Mutating a minibinder against ribosome-binding factor A

The target was ribosome-binding factor A from Cyanophyceae.

Target sequence: MATTRRVARVAELIKREVSNMLLKDIKDDRVGMGMVSVTDAELSGDLQHVKIFVSIYGTEEARAQTMEALASATGFIKREVGQRLSLRRVPEVVFHEDRSFERGVKVLSLINQLSREREERESTAEEKESNSSD

Starting binder sequence: SLEEIIKILMDIALELAQENGLNEEMFKFLDKIEDPEEKFMGVLFVLYLVLREIAKRKKRKEEEENQ

Folding the sequences together gives this model.
Amino acid sequence: MATTRRVARVAELIKREVSNMLLKDIKDDRVGMGMVSVTDAELSGDLQHVKIFVSIYGTEEARAQTMEALASATGFIKREVGQRLSLRRVPEVVFHEDRSFERGVKVLSLINQLSREREERESTAEEKESNSSD
Amino acid sequence: SLEEIIKILMDIALELAQENGLNEEMFKFLDKIEDPEEKFMGVLFVLYLVLREIAKRKKRKEEEENQ
Repeated sequence: MATTRRVARVAELIKREVSNMLLKDIKDDRVGMGMVSVTDAELSGDLQHVKIFVSIYGTEEARAQTMEALASATGFIKREVGQRLSLRRVPEVVFHEDRSFERGVKVLSLINQLSREREERESTAEEKESNSSD
Repeated sequence: SLEEIIKILMDIALELAQENGLNEEMFKFLDKIEDPEEKFMGVLFVLYLVLREIAKRKKRKEEEENQ
């Protein structure tokens, strides 16, 4: 088992290299349909597996196609990571979608909807009080 | 207007990215978006990613100082 500091350092190097590859080197039309950003990389303690988290801006269709393209490219990405970082043992690569932005937007939308409903209820209550003061 | 809000947020996101040495390639993608509502959401997406990366770097720096 590698130390926690070494695991974190290698994970950060992998994150940087995959980020560069996705921005500059991959010419798959499915990856180019939306904007893809690597947000995190989680490397196992034995350095054999890495989860690469990506955020994708686009339609649900563009996101699905991007994830499919990334899955198809894992072999190429693994080889390039090994070559660029001079790794003797290259971790297996798995992509995961990071939907934290979408969840944040959904929470904000719900907050705005509840605020509108509270204002509408208050306006209705004021109107009802006025009409019932007879 | 929405166009004015988009410009302000994009300028803020770009300044933050430049001050922190972050990759600016994402801003080229935003220039391709013509629909104002879509562009607004794209700018929010980029701003979120910039702020998140800055926060991650600050946390790592604090952890290194506490060693």

All structures and binding changes described here were predicted by computation, and none was measured.

The first trial changed the binder's third helix, with Y to M at position 48 and E to Q at position 53. Our calculations indicated that the pair strongly disfavored complex formation. In the starting design, Y48 had hydrogen-bonded to target S100 and rested against target F101, while E53 had formed a salt bridge with target K15, close to the like charge of target E12. The variant could not be placed reliably on the target, and the starting design remained the parent.

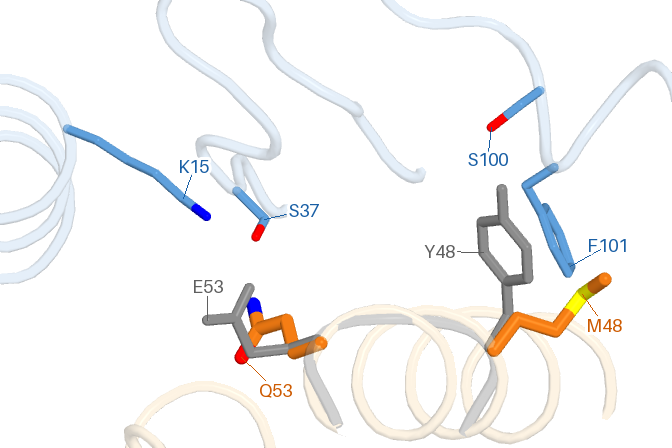
Y to M at position 48 and E to Q at position 53, overlaid on the parent's pose, with old side chains gray, new ones orange and target K15, S37, S100 and F101 blue. Dashes in these pictures mark polar contacts in a single prediction; some don't hold up in repeat predictions, and the text doesn't count them.

The second trial combined M to L at position 26, in the second helix, with F to I at position 45, in the third. Together they appeared to impair predicted binding severely. Binder M26 had touched target M35 and S37, and the ring of F45 had covered target M35, S55, I56, Y57 and F101. No dependable binding arrangement emerged. Isoleucine may have been too small for that largely strand-built surface, though neither mutation was tested alone.

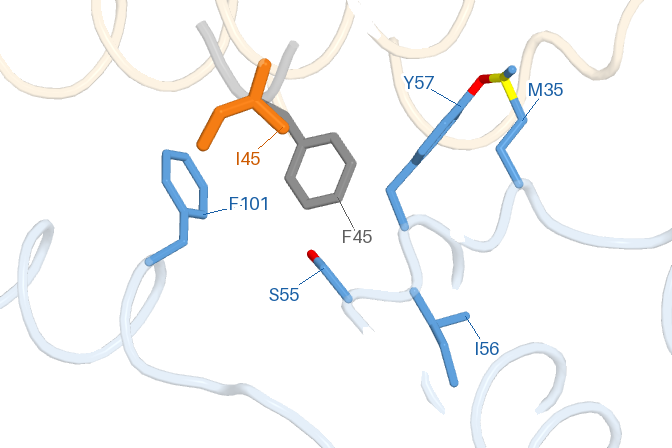
F to I at position 45, with target M35, S55, I56, Y57 and F101.

The third trial made F to D at position 45 and L to A at position 49. Relative to the parent, the modelled interaction became far weaker. Binder L49, a helical turn beyond F45, had only grazed target S37, T39 and S55. The variant's placement was uncertain, but replacing a ring with a carboxylate beside nonpolar side chains would plausibly cost both packing and favorable contact with water.

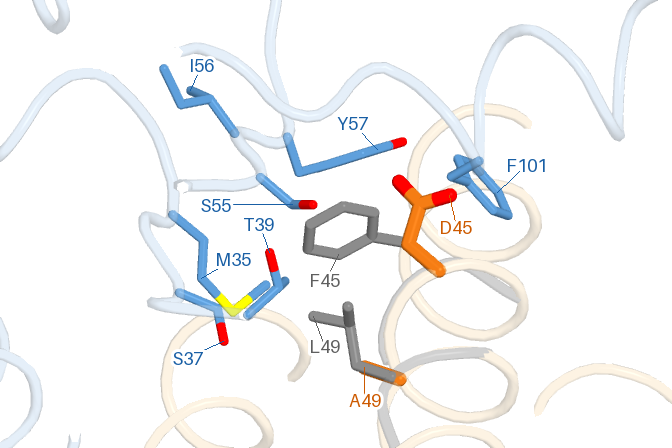
F to D at position 45 and L to A at position 49, overlaid on the parent's pose, with target M35, S37, T39, S55, I56, Y57 and F101.

In the fourth trial, with E to L at position 25 and F to L at position 45, predicted binding went down sharply. Binder E25, in the second helix, had made only faint contact with target L23. Leucine kept position 45 hydrophobic, yet no convincing complex formed, suggesting that the site needed the broad, flat face of an aromatic ring.

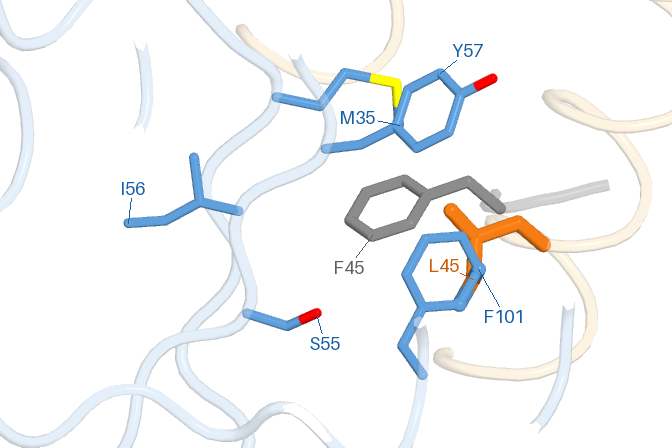
F to L at position 45, with target M35, S55, I56, Y57 and F101.

The fifth trial introduced G to I at position 42 and Y to I at position 48, which pushed computed binding far downward. Binder G42, in the third helix, had shared a backbone hydrogen bond with target Y57. With no reliable structure to inspect, crowding at this close approach and loss of the tyrosine's contacts with target S100 and F101 were both possible causes.

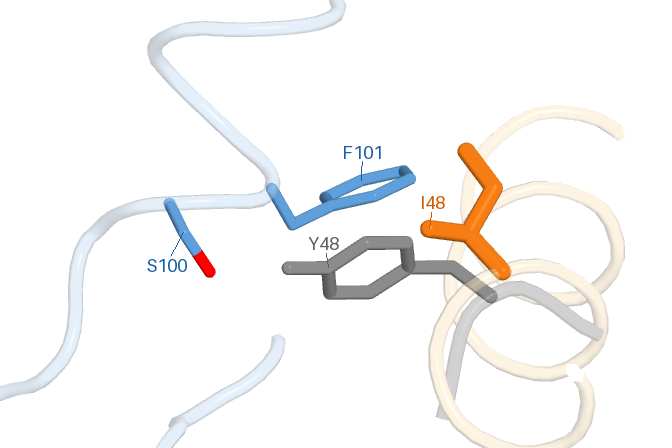
Y to I at position 48, overlaid on the parent's pose, with target S100 and F101.

In the sixth trial, the binder with F to W at position 45 was predicted to be a much stronger hit than the parent. Tryptophan kept all of phenylalanine's partners, reached target S37 and added a hydrogen bond to target S55. Its indole offers a larger surface and an NH donor, which probably suited this mix of nonpolar side chains and serines. The gain came despite lost packing between binder M26, F29 and V46 and target S37, G34 and M35, respectively. This variant became the parent.

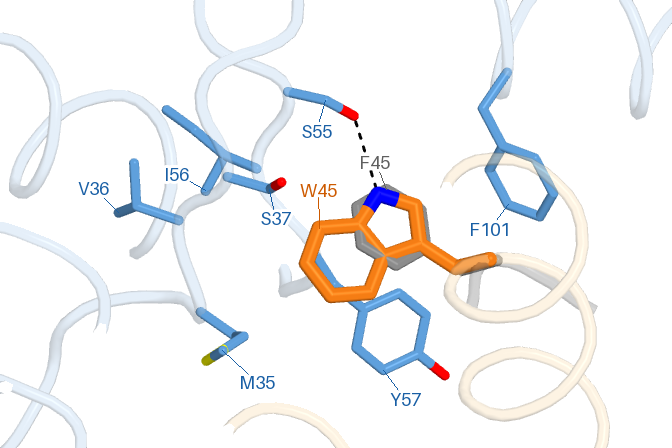
F to W at position 45, with target M35, V36, S37, S55, I56, Y57 and F101.

The seventh trial made Y to P at position 48. Our calculations indicated that it heavily disfavored complex formation, leaving no trustworthy placement. Proline lacks the hydroxyl and aromatic ring that had met target S100 and F101, and it may also have distorted the third helix by breaking its backbone hydrogen bonding.

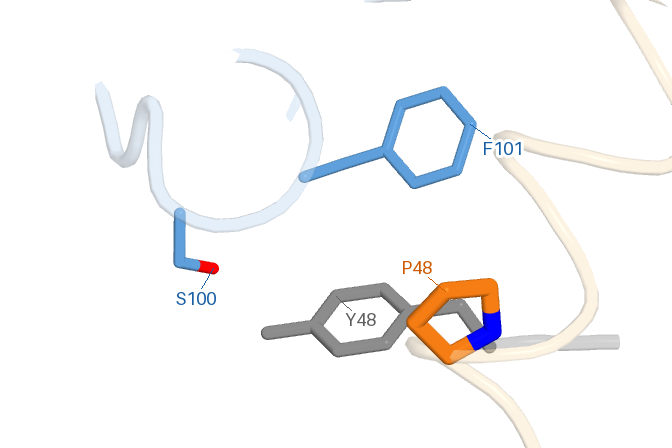
Y to P at position 48, overlaid on the parent's pose, with target S100 and F101.

The eighth trial paired N to S at position 23, in a loop, with E to N at position 38, in the third helix. The pair appeared to improve predicted binding. Binder S23 only brushed target L23, against which asparagine had packed. Binder N38 kept the backbone hydrogen bond to target Y57 and added packing and another hydrogen bond with it. The short, neutral amide may have fitted that tyrosine better, although its contribution was not isolated. Both mutations were carried forward.

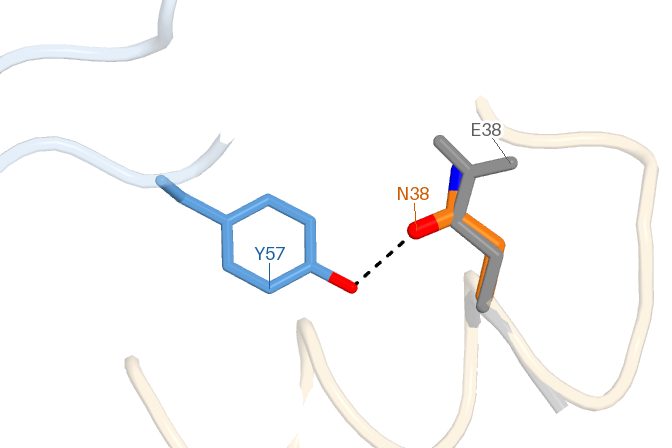
E to N at position 38, with target Y57.

The ninth trial made M to L at position 26 and K to Q at position 56. Relative to the parent, they made the modelled interaction stronger. Binder L26 settled against target L23 and M35, which methionine had only skimmed. In the third helix, Q56 kept a hydrogen bond to the backbone of target T39 and replaced a like-charge encounter with target K15 by a hydrogen bond, giving up a salt bridge to target D40. Elsewhere, binder N38 and Y48 lost some packing, and R60 came near target K15. Either better nonpolar contact or local relief of repulsion could have outweighed those costs, and the parent took on both mutations.

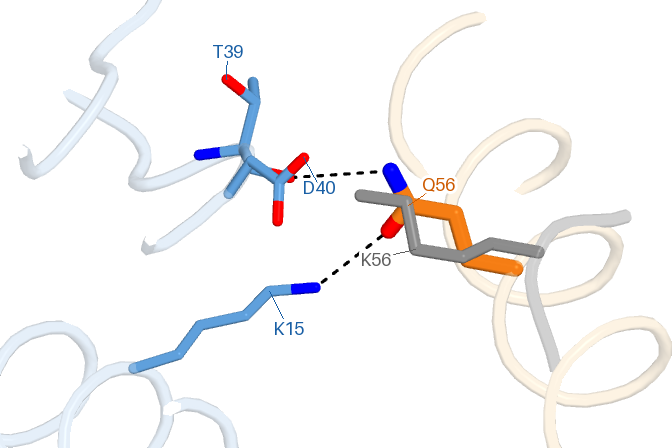
K to Q at position 56, with target K15, T39 and D40.

In the tenth trial, with Y to R at position 48 and R to P at position 52, expected binding fell steeply. Binder R52 had lain against target T39, hydrogen-bonded to target S100 and formed a salt bridge with target D98. No clear complex was predicted. Proline could not supply those polar bonds and probably disturbed the helix, while the aromatic ring at position 48 was lost as well.

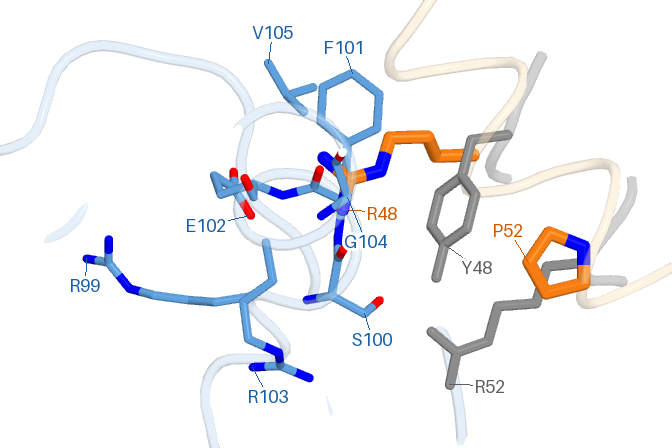
Y to R at position 48 and R to P at position 52, overlaid on the parent's pose, with target R99 through V105.

The eleventh trial, G to W at position 42, drove predicted binding far downward. Tryptophan retained the backbone hydrogen bond to target Y57 and packed against that residue, and binder L49 gained contact with target S37. However, binder L26 lost target M35 and binder F29 lost target Y57. The added bulk seemed to have displaced the second helix's contacts, showing how a local gain can cost more nearby.

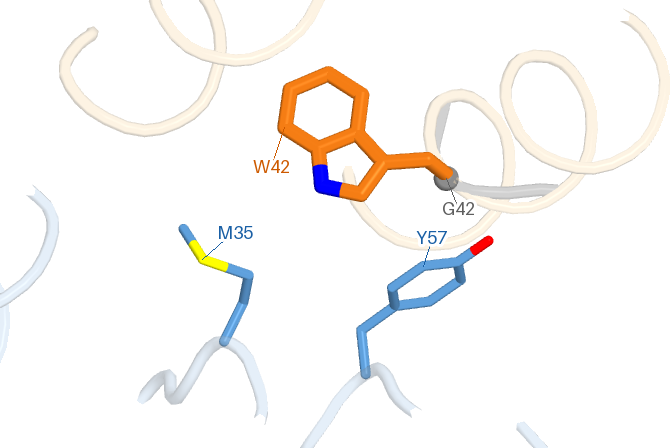
G to W at position 42, with target M35 and Y57.

In the twelfth trial, the binder with E to R at position 25 and L to F at position 49 was a far weaker predicted hit than the parent. By this stage, binder E25 lay against target L23 and K24 and formed a salt bridge with target K27. Arginine kept only the leucine contact, as might be expected of a positive charge near lysines. Binder F49 packed against target T39, S55 and F101, and W45 reached target V36, but F29 lost target Y57. The charge reversal, the added bulk or both may have been responsible.

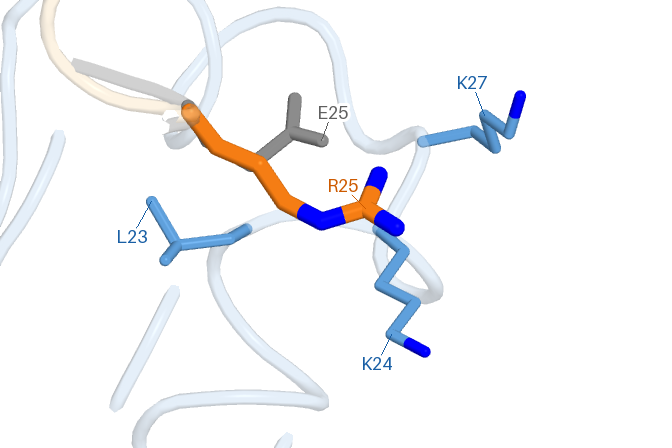
E to R at position 25, with target L23, K24 and K27.

The thirteenth trial combined W to S at position 45 with R to H at position 52. Our calculations indicated that this greatly disfavored complex formation, and the binder found no dependable placement. Serine presumably left the tryptophan's site unfilled, while the shorter, mostly neutral histidine was unlikely to preserve the salt bridge to target D98.

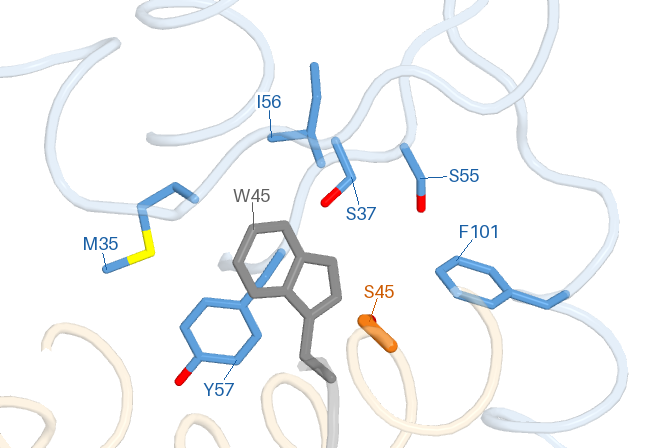
W to S at position 45, with target M35, S37, S55, I56, Y57 and F101.

The fourteenth trial made S to G at position 23 and Q to N at position 56, which appeared to impair modelled binding. Neither new residue held a consistent contact. Glycine gave up a light touch on target L23, and asparagine, one methylene shorter than glutamine, apparently could not reach target K15 or the backbone of target T39.

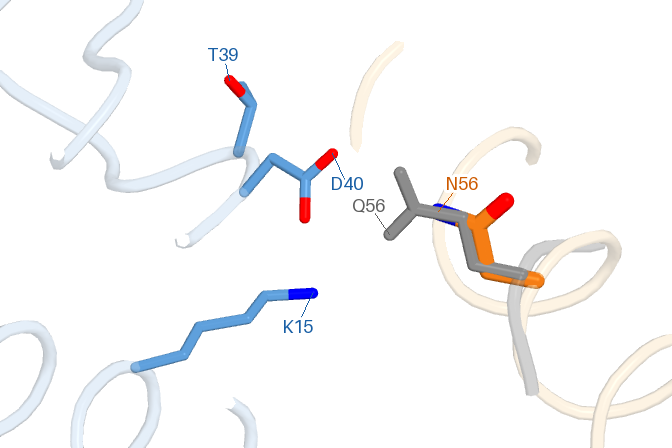
Q to N at position 56, with target K15, T39 and D40.

The fifteenth trial made G to A at position 42. Relative to the parent, the predicted interaction was neither appreciably stronger nor weaker. Alanine kept the backbone hydrogen bond to target Y57 and added packing against it. There seemed to be room for a methyl group but no clear benefit, so the parent kept glycine.

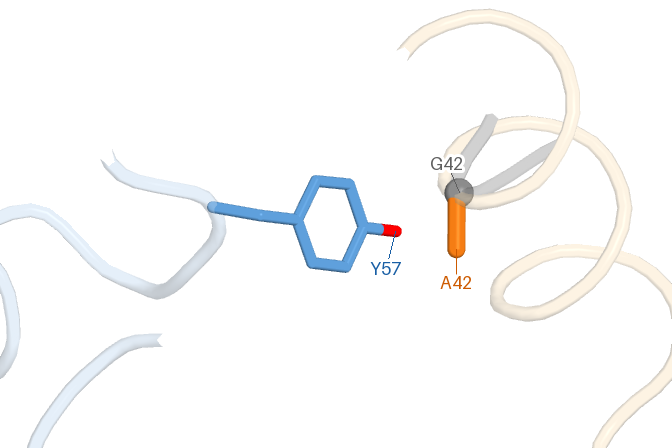
G to A at position 42, with target Y57.

In the sixteenth trial, with L to I at position 22, computed binding stayed about level. Neither side chain at this loop position made lasting contact with the target, which probably explained why the swap mattered so little. It was not carried forward.

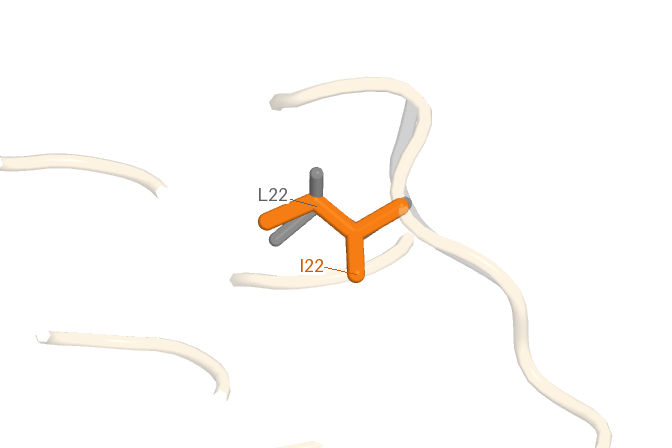
L to I at position 22, with no target residue near enough to draw.

The seventeenth trial joined F to L at position 29 with W to F at position 45, pushing predicted binding steeply downward. Binder L29 kept target M35 but lost target Y57, and F45 lacked tryptophan's contact with target S37 and hydrogen bond to target S55. Binder G42 also lost its backbone hydrogen bond. New packing by binder L30, N38 and L49 apparently could not compensate for the reduced aromatic surface and missing bonds.

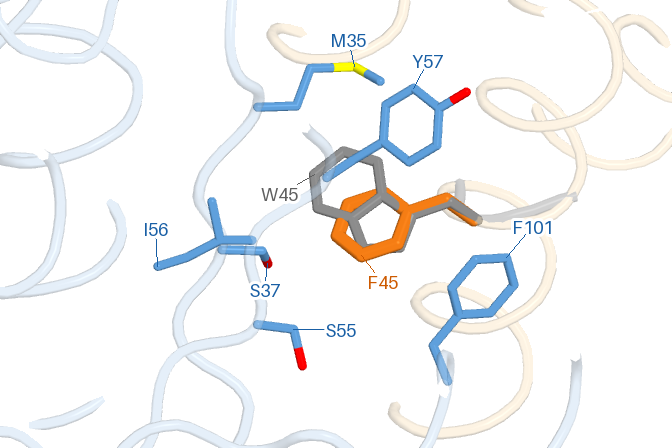
W to F at position 45, with target M35, S37, S55, I56, Y57 and F101.

In the eighteenth trial, the binder with S to Y at position 23 was predicted to be a much weaker hit than the parent. Serine had grazed target L23, whereas tyrosine found no stable partner. Binder E25 lost its packing on target L23, and binder Y48 and R52 both lost hydrogen bonds to target S100. The contacts did not reveal how a loop mutation caused those wider losses.

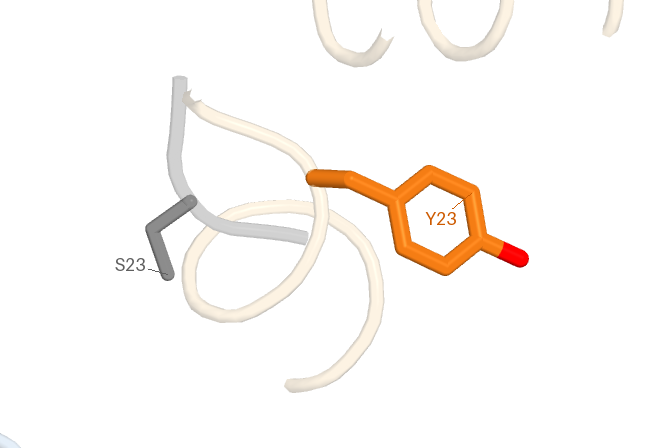
S to Y at position 23, with the parent overlaid on the variant's pose and no target residue near enough to draw.

The best design overall came from the ninth trial. It carried N to S at position 23, M to L at position 26, E to N at position 38, F to W at position 45 and K to Q at position 56. Its interface was modelled with confidence, and its predicted binding was far better than that of the starting design.

Final binder sequence: SLEEIIKILMDIALELAQENGLSEELFKFLDKIEDPENKFMGVLWVLYLVLREIAQRKKRKEEEENQ

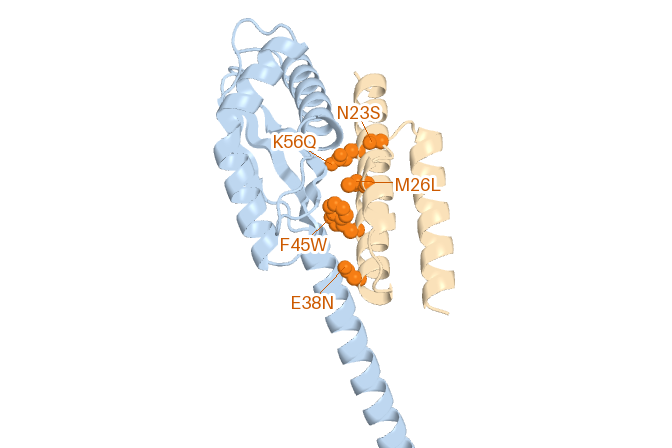
The whole final complex, with the target pale blue, the binder pale orange and the side chains that differ from the start as orange spheres.

The predictions favored a binder built around a large aromatic side chain at position 45, covering target M35, S37, S55, I56, Y57 and F101. Tryptophan, which also hydrogen-bonded to target S55, gave the only gain traced to a single mutation. Around it, the favored design had glycine at position 42, with alanine tolerated, and asparagine at position 38, both beside target Y57. Leucine at position 26 and phenylalanine at position 29 extended the nonpolar contact over target L23, M35 and Y57, while binder M41 and L44, never varied, lay against target F101.

For polar contacts, the predictions favored keeping tyrosine at position 48 for target S100 and F101, arginine at position 52 for target D98, and glutamates at positions 25 and 53 for target K27 and K15. A long, neutral glutamine at position 56 suited target K15 and T39. Most of these preferences came from paired mutations and were therefore less certain. The predictions argued against small or nonaromatic residues at position 45, bulky ones at positions 23 and 42, and proline within the third helix.